Sequence replacements in a minibinder against a peptidyl-prolyl cis-trans isomerase

The target is a peptidyl-prolyl cis-trans isomerase from leotiomyceta.

Target sequence: MGKNNAKASGGDKKAKGNQKGGDAKGTDKGKMKGGQSINVRHILCEKFSKKEEALEKIRNGSKFDDVAREYSEDKARAGGSLGWKNKGDLDPSFEEVAYGLEESSTGKPVIGEAKTGFGYHIIMVEGRK

Starting binder: EEEEEYSEEEKREFRKLVKSKPFRKALRKLVKKAKKTIKGDDEEEVKKLALKLLRKLHKAGFFDSANYRLVKRVKKYLIKKLIKLLKSQ

Here is the predicted structure of the unmutated complex.
Amino acid sequence: MGKNNAKASGGDKKAKGNQKGGDAKGTDKGKMKGGQSINVRHILCEKFSKKEEALEKIRNGSKFDDVAREYSEDKARAGGSLGWKNKGDLDPSFEEVAYGLEESSTGKPVIGEAKTGFGYHIIMVEGRK
Amino acid sequence: EEEEEYSEEEKREFRKLVKSKPFRKALRKLVKKAKKTIKGDDEEEVKKLALKLLRKLHKAGFFDSANYRLVKRVKKYLIKKLIKLLKSQ
């Protein structure tokens, strides 16, 4: 059988540590601690491929708000900031994801994704109260 | 119980939007273009088209994505408009 699963010419390392601790990420364990308001940013893209480009930039270390200014089809000039929002203010699918996210900063974002009637969202939360 | 308990302010906001000339002009243009793509019988096709129109209206600045209750109501309005158009064809 062609044993050419090793066309890996050379020698580079592919040290691909998959070790994200916790792919078993309980989505509800005590993260939504009673706050009704969240300070939220998002990147909205109608096209899936555009959202994937934005994700790639974030993975490569670009700041969330900078990527939002370039890619977002909503609130781009504000770096995607929606400001403080209460329960019921946002699409239920978006809101469910957002309320489950840990607080983070645009330089080291913890993100989630949702799909709404407007397209694909990349979401982060900067504060809760 | 299907009414969404909209406040009087929310009802007024919706009516002002859909009765405004800029919105009606934009919607008329979008609906005219949409007639060539919809075949008129499939509820899912109407819903997909309504979402497409909703996105275009949002992009044109008629409402923010954060105003979910208005957006939800506008979407229902668009669906009704499209269904009525198809029945009148």
């Amino acid at each position: 059988m062609g044993k050419n699963n090793a066309k890996a010419s050379g020698g580079d390392k592919k040290a691909k540590g998959n070790q994200k601790g916790g792919d078993a990420k309980g989505t509800d364990k005590g993260k939504m601690k009673g706050g009704q308001s969240i300070n939220v940013r998002h990147i909205l893209c109608e096209k899936f491929s555009k959202k994937e480009e934005a994700l790639e930039k974030i993975r490569n270390g670009s700041k969330f708000d900078d990527v939002a200014r370039e890619y977002s089809e909503d609130k781009a000039r504000a770096g995607g900031s929606l400001g403080w929002k209460n329960k019921g203010d946002l699409d239920p699918s978006f809101e469910e994801v957002a309320y489950g996210l840990e607080e983070s900063s645009t330089g080291k974002p913890v993100i989630g994704e949702a799909k709404t009637g407007f397209g694909y969202h990349i979401i982060m939360v900067e504060g809760r109260k | 119980e299907e009414e969404e308990e909209y406040s009087e302010e929310e009802k007024r906001e919706f009516r002002k939007l859909v009765k405004s000339k800029p919105f009606r002009k934009a919607l008329r243009k979008l609906v005219k273009k949409a007639k060539k793509t919809i075949k008129g019988d499939d509820e899912e096709e109407v819903k997909k088209l309504a979402l497409k129109l909703l996105r275009k209206l949002h992009k044109a600045g008629f409402f923010d994505s954060a105003n979910y209750r208005l957006v939800k109501r506008v979407k229902k309005y668009l669906i009704k408009k499209l269904i009525k158009l198809l029945k009148s064809q």

All structures and effects on binding are computed predictions, not measurements.

Round 1. With A66L/V71S, predicted affinity decreases relative to the starting design, which remains the reference. Binder Ala66 lies in a loop and only grazes target Lys85, Asp89 and Leu90, while binder Val71, in helix 4, rests against target Phe118. Serine may suit that aromatic ring poorly, but the variant cannot be placed reliably, so its contacts are unknown.

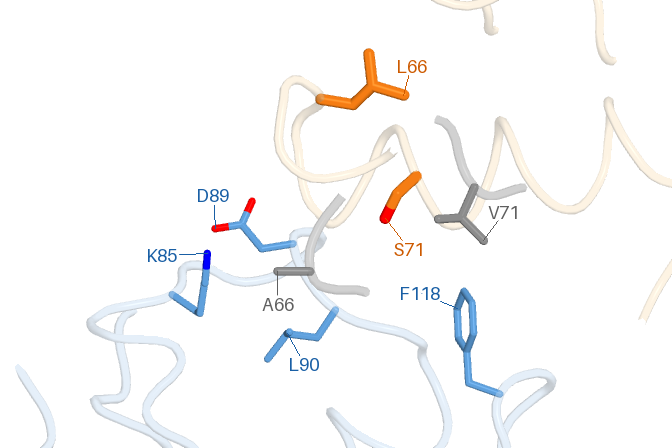
A66L/V71S laid onto the reference pose, with old side chains in gray, new ones in orange and target Lys85, Asp89, Leu90 and Phe118 in blue. Here and below, any dashes link polar atoms that lie close in one sampled model; some don't hold up in repeat predictions, and the text doesn't count them.

Round 2. L54Y/D64N/V71A is predicted to bind worse. In the reference, binder Leu54 (helix 3) and Val71 both meet target Phe118, and the loop residue Asp64 forms a salt bridge with target Lys75. The replacements resize both hydrophobic side chains and remove the charge. With the new pose uncertain, these effects cannot be separated.

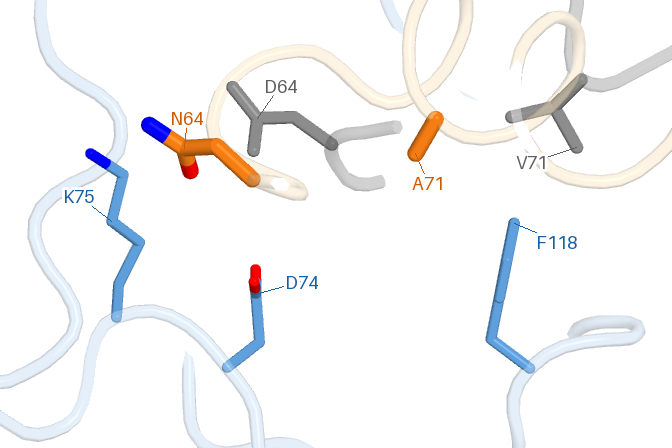
D64N/V71A with target Asp74, Lys75 and Phe118.

Round 3. H58L/V71F leaves predicted affinity about the same, and the reference is kept. Binder His58, in helix 3, hydrogen-bonds to target Asp74 and lies against Phe118. Leucine cannot make that bond, and phenylalanine adds bulk at position 71. The model gives no dependable pose to show how either is accommodated.

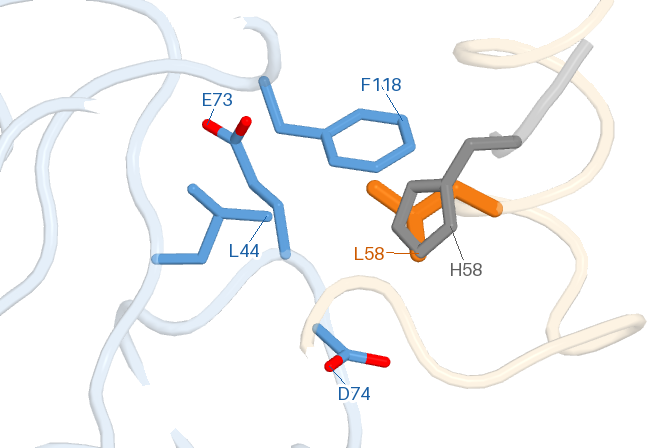
H58L with target Leu44, Glu73, Asp74 and Phe118.

Round 4. Predicted affinity is lower for L51F/L54V/F63R. In the reference, binder Leu51 (helix 3) sits on target Gly117, while Leu54 and the loop residue Phe63 contact target Phe118. A shorter side chain at 54 and a charge at 63 could thin the nonpolar cover over the ring, although the variant's placement is too doubtful to confirm this.

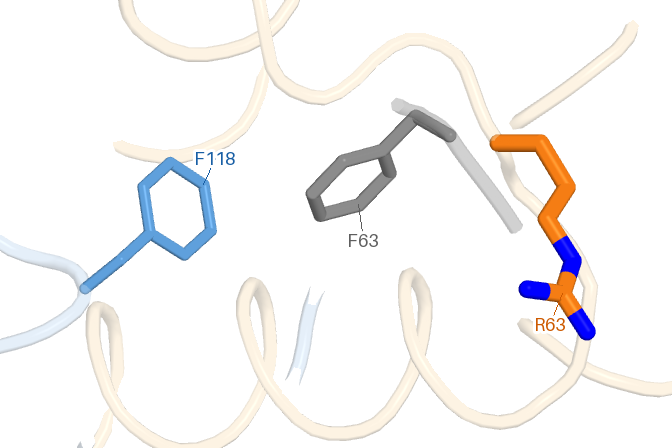
F63R laid onto the reference pose, with target Phe118.

Round 5. The modelled interface deteriorates with L51K/S65Y/A66R. Binder Ser65, in the loop, hydrogen-bonds to target Asp74 while touching Phe118, an arrangement that tyrosine may be too large to keep. Long, positive side chains also enter at 51 and 66, and no clear binding mode emerges.

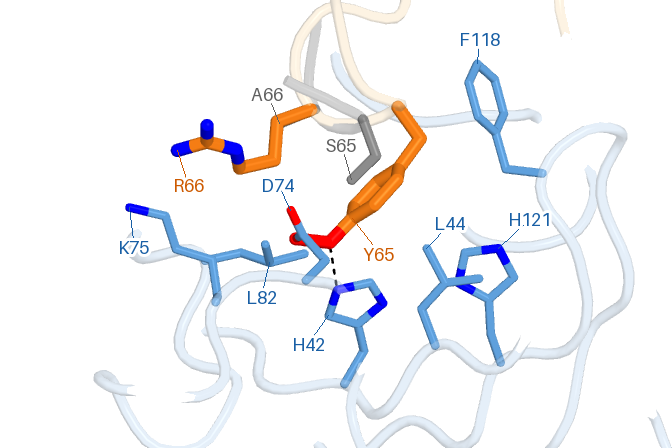
S65Y/A66R with target His42, Leu44, Asp74, Lys75, Leu82, Phe118 and His121.

Round 6. For L54I/F63K/S65N, predicted affinity decreases. All three original binder residues contact target Phe118. Isoleucine stays hydrophobic and asparagine can still hydrogen-bond, but their shapes differ from the originals, and lysine puts a charge in place of a ring. The pose is unresolved, leaving the cause open.

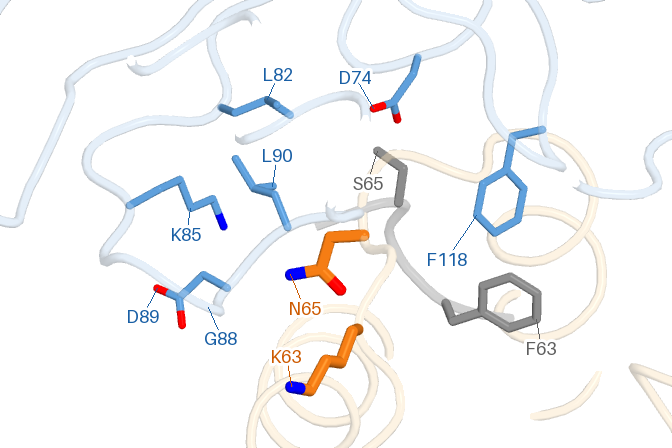
S65N/F63K with target Asp74, Leu82, Lys85, Gly88, Asp89, Leu90 and Phe118.

Round 7. Y68F/R69L is predicted to bind worse. In helix 4, binder Tyr68 lies along target Leu90, Asp91 and Pro92, while Arg69 only brushes target Gly88. Losing the hydroxyl and the charge may be unfavorable beside this partly acidic loop, but there is no trustworthy pose to test the idea.

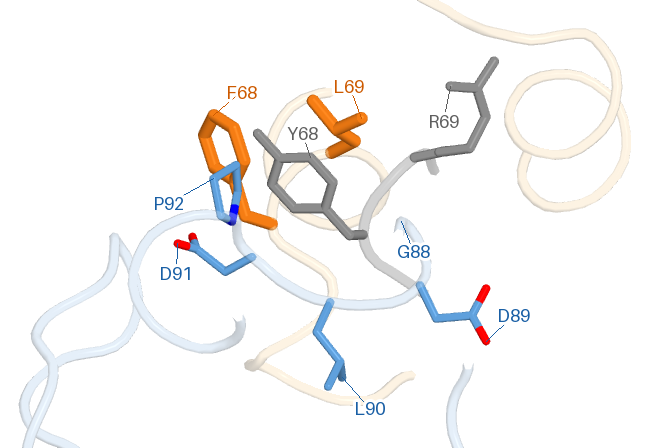
Y68F/R69L with target Gly88, Asp89, Leu90, Asp91 and Pro92.

Round 8. With F63S/Y68R, the modelled interface deteriorates. The binder gives up the aromatic rings that meet target Phe118 and the stretch from Leu90 to Pro92. Neither serine nor arginine offers a comparable nonpolar face, a plausible cost given no firm placement for the variant.

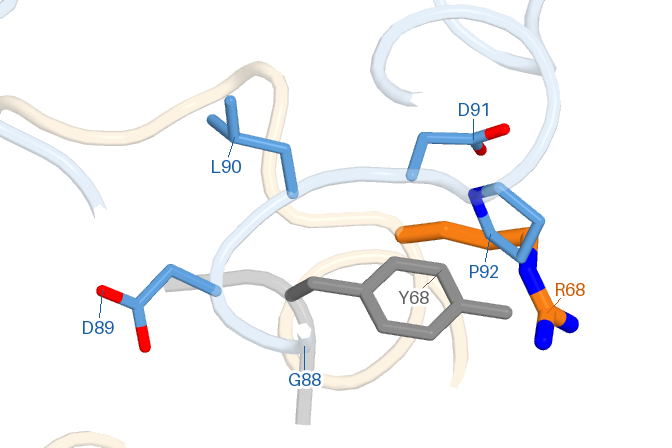
Y68R with target Gly88, Asp89, Leu90, Asp91 and Pro92.

Round 9. R55F/F63Y lowers predicted affinity. Binder Arg55, in helix 3, forms a salt bridge with target Glu46, hydrogen-bonds to the Gly117 backbone and leans on Phe118. Phenylalanine can make neither polar interaction. That loss is a likely contributor, though position 63 also changes and the pose is uncertain.

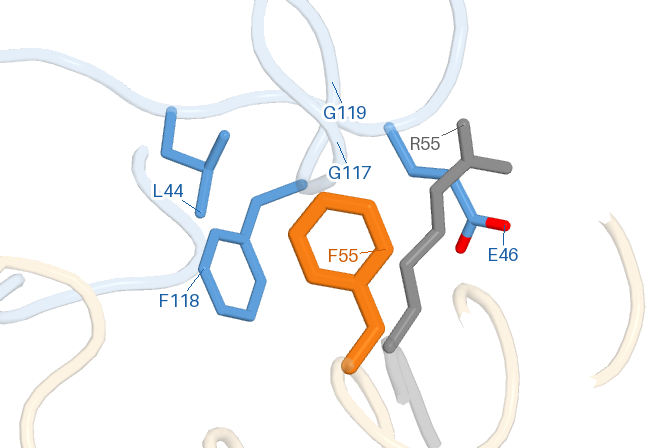
R55F laid onto the reference pose, with target Leu44, Glu46, Gly117, Phe118 and Gly119.

Round 10. Predicted affinity is lower with L51M/R55H/D64L. Histidine is shorter than binder Arg55 and mostly neutral, so it is unlikely to pair as well with target Glu46. Leucine cannot keep the salt bridge from binder position 64 to target Lys75. The model again fails to settle on a pose, and the effect of methionine is unknown.

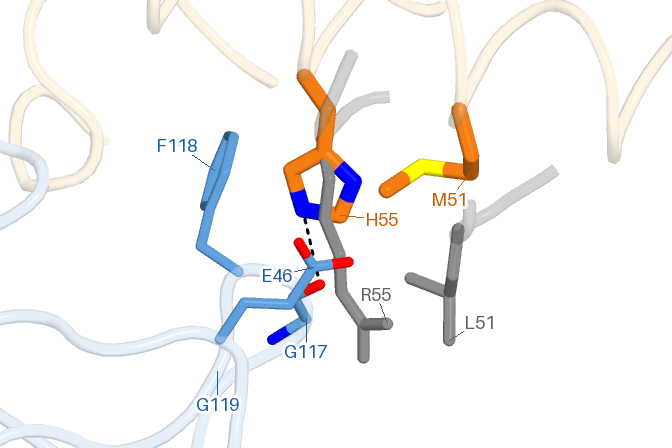
R55H/L51M with target Glu46, Gly117, Phe118 and Gly119.

Round 11. With H58V/K59R/A66P, predicted affinity increases greatly, and this design becomes the reference. Where binder Ala66 hardly reached the target, Pro66 nestles against target His42, Leu82 and Phe94 and makes a backbone hydrogen bond with Asp91. Its compact ring may both fill this pocket and stiffen the binder loop, which leucine and arginine would not do in the same way.

In helix 3, binder Val58 keeps the packing on target Asp74 and Phe118 without histidine's hydrogen bond. Arg59 forms a salt bridge with target Glu73, whereas Lys59 had no stable contact, though it also approaches the like charge of target Lys50. Binder Phe63 leaves target Phe118. The gain belongs to the three replacements together.

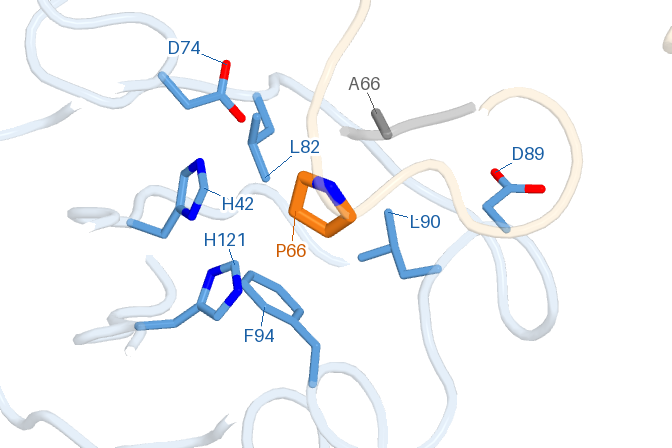
A66P with target His42, Asp74, Leu82, Asp89, Leu90, Phe94 and His121.

Round 12. D64Q/N67V is predicted to bind far worse. In the reference, binder Asp64 pairs with target Lys75 and Lys85 and touches Leu82, while lying near the like charge of target Asp74. Binder Asn67 only skims target Asp89 and Leu90. Replacing both flanks of the Ser65–Pro66 segment may disturb the loop's shape, and the variant has no reliable pose.

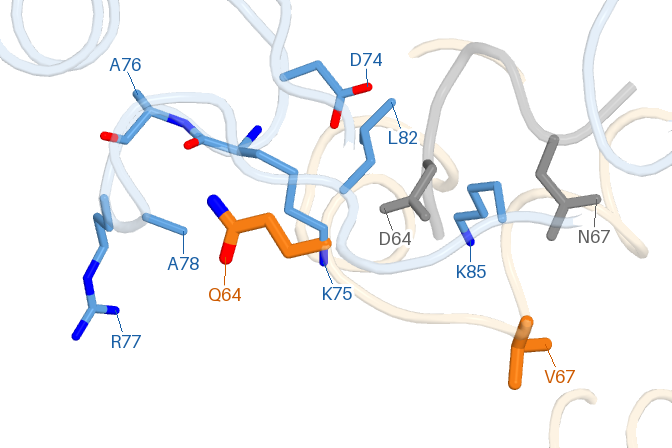
D64Q/N67V laid onto the reference pose, with target Asp74, Lys75, Ala76, Arg77, Ala78, Leu82 and Lys85.

Round 13. The modelled interface deteriorates sharply with L54I/D64N/S65T. Binder Ser65 bonds to target Asp74 through both backbone and side chain, and like Leu54 it contacts target Phe118. Branching close to the backbone at 54 and 65 could crowd these sites, and position 64 loses its charge. Although each replacement is conservative, together they leave the pose undetermined.

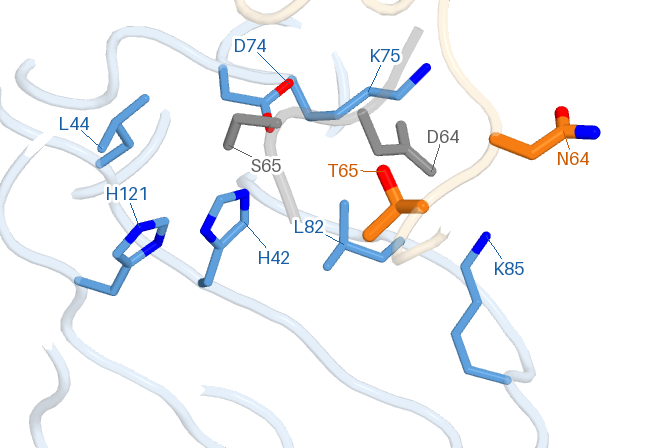
S65T/D64N laid onto the reference pose, with target His42, Leu44, Asp74, Lys75, Leu82, Lys85 and His121.

Round 14. Predicted affinity is higher with D64T/V74L, which becomes the reference. Binder Thr64 gives up the salt bridges but packs against target Lys75 and Leu82 and no longer sets a negative charge beside target Asp74. Since the designs with neutral asparagine, glutamine or leucine here all fared worse, threonine's shape may matter more than charge removal.

Binder position 74, in helix 4, makes no lasting target contact before or after, though an indirect effect is possible. Binder Leu51 now meets target Phe118, and Ser65 loses its packing on target Asp74.

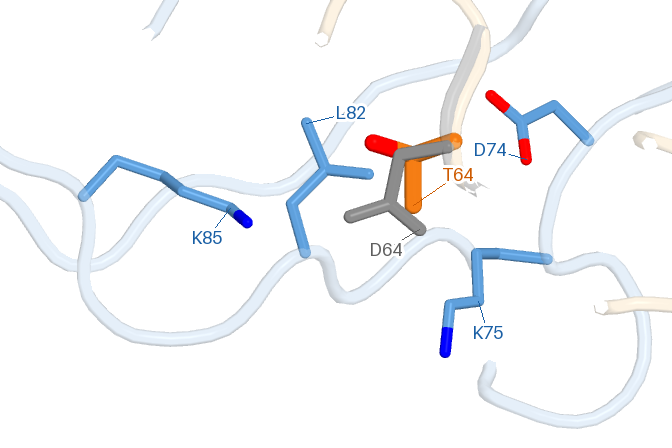
D64T with target Asp74, Lys75, Leu82 and Lys85.

Round 15. With T64S/V71A, predicted affinity decreases steeply. Lacking threonine's methyl group, binder Ser64 only grazes target Asp74, Lys75 and Leu82, which supports a packing role for this position. Binder Ala71 still touches target Phe118, with a smaller side chain, and Phe63 returns to that ring. Binder Arg59 loses its salt bridge with target Glu73. Either replacement may contribute to the drop.

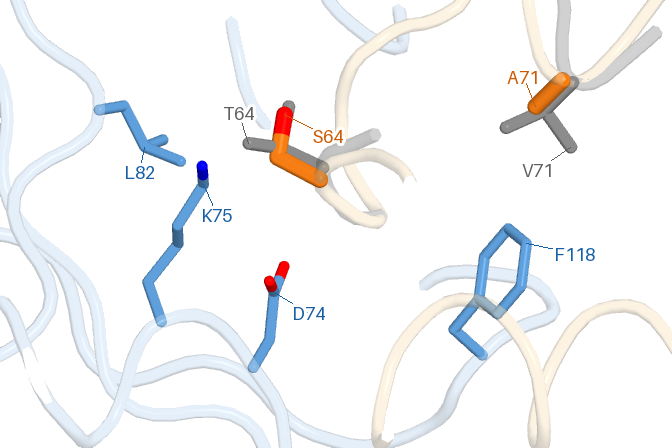
T64S/V71A with target Asp74, Lys75, Leu82 and Phe118.

Round 16. The modelled interface improves with K35M/L51M, and both replacements are carried forward. Binder Met51 lies on target Phe118 as leucine did, while position 35, in helix 2, stays off the target. Binder Pro66 gains contact with target Leu90, Tyr68 loses that contact and a backbone hydrogen bond to target Asp89, and Arg59 moves near target Lys50. These shifts do not clearly explain the gain. Flexible methionine may fit the ring better, in which case its companions in round 10 masked the benefit.

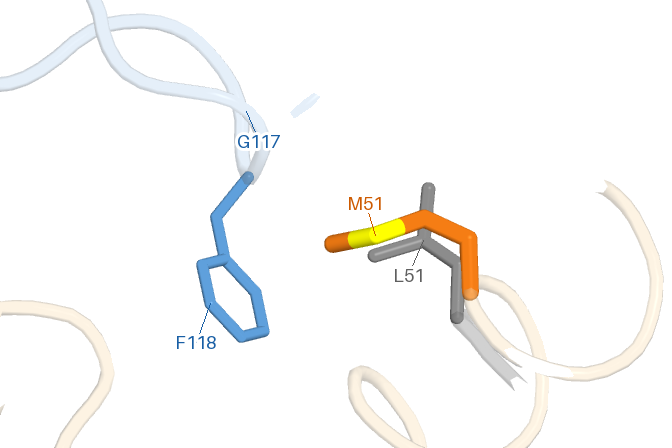
L51M with target Gly117 and Phe118.

Round 17. E10D/E43P leaves predicted affinity essentially unchanged, so the reference stands. Binder positions 10 (helix 1) and 43 (helix 3) have no persistent target contact in either design. Binder Tyr68 regains contact with target Leu90, without an evident benefit.

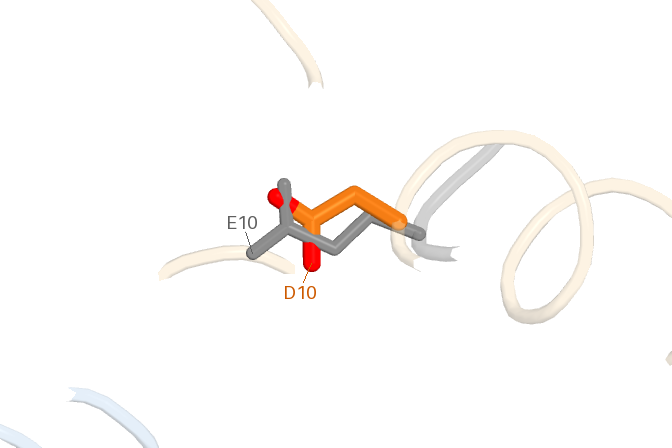
E10D, with no target residue close enough to be drawn.

The best design overall is that of round 16, carrying K35M/L51M/H58V/K59R/D64T/A66P/V74L. It is predicted to bind far better than the starting design, and its interface is modelled with confidence.

Final binder: EEEEEYSEEEKREFRKLVKSKPFRKALRKLVKKAMKTIKGDDEEEVKKLAMKLLRKLVRAGFFTSPNYRLVKRLKKYLIKKLIKLLKSQ

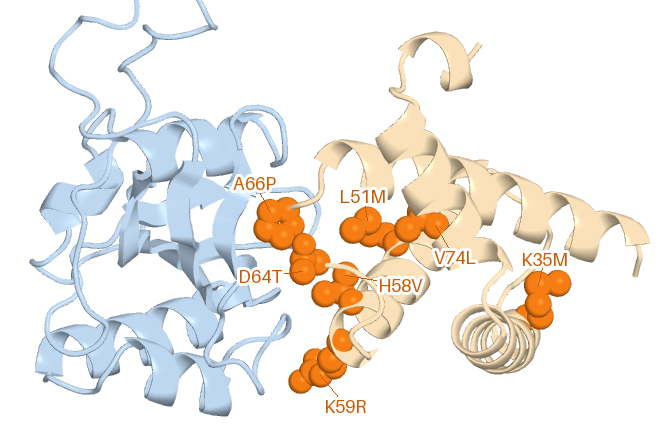
The final complex, with the target in pale blue, the binder in pale orange and side chains that differ from the start as orange spheres.

The predictions favor a nonpolar cover over target Phe118, supplied by binder Met51, Leu54, Val58 and Val71. Beside it, they favor arginine at binder position 55, which reaches target Glu46 and the Gly117 backbone. In the binder loop, the preferred side chains are compact: Thr64 against target Lys75 and Leu82, Ser65 hydrogen-bonded to target Asp74, and Pro66 among target His42, Leu82, Leu90 and Phe94. Binder Tyr68 adds an aromatic face against target Asp91 and Pro92. The role of binder Arg59 is less certain, since the final model shows it near target Lys50 without the Glu73 salt bridge.

The predictions argue against enlarging binder Ser65, shrinking Val71, trimming Thr64 to serine, placing long side chains at 66, or replacing Leu54, Arg55 or Tyr68. Because every round combines replacements, these cautions rest on combinations and not on isolated changes.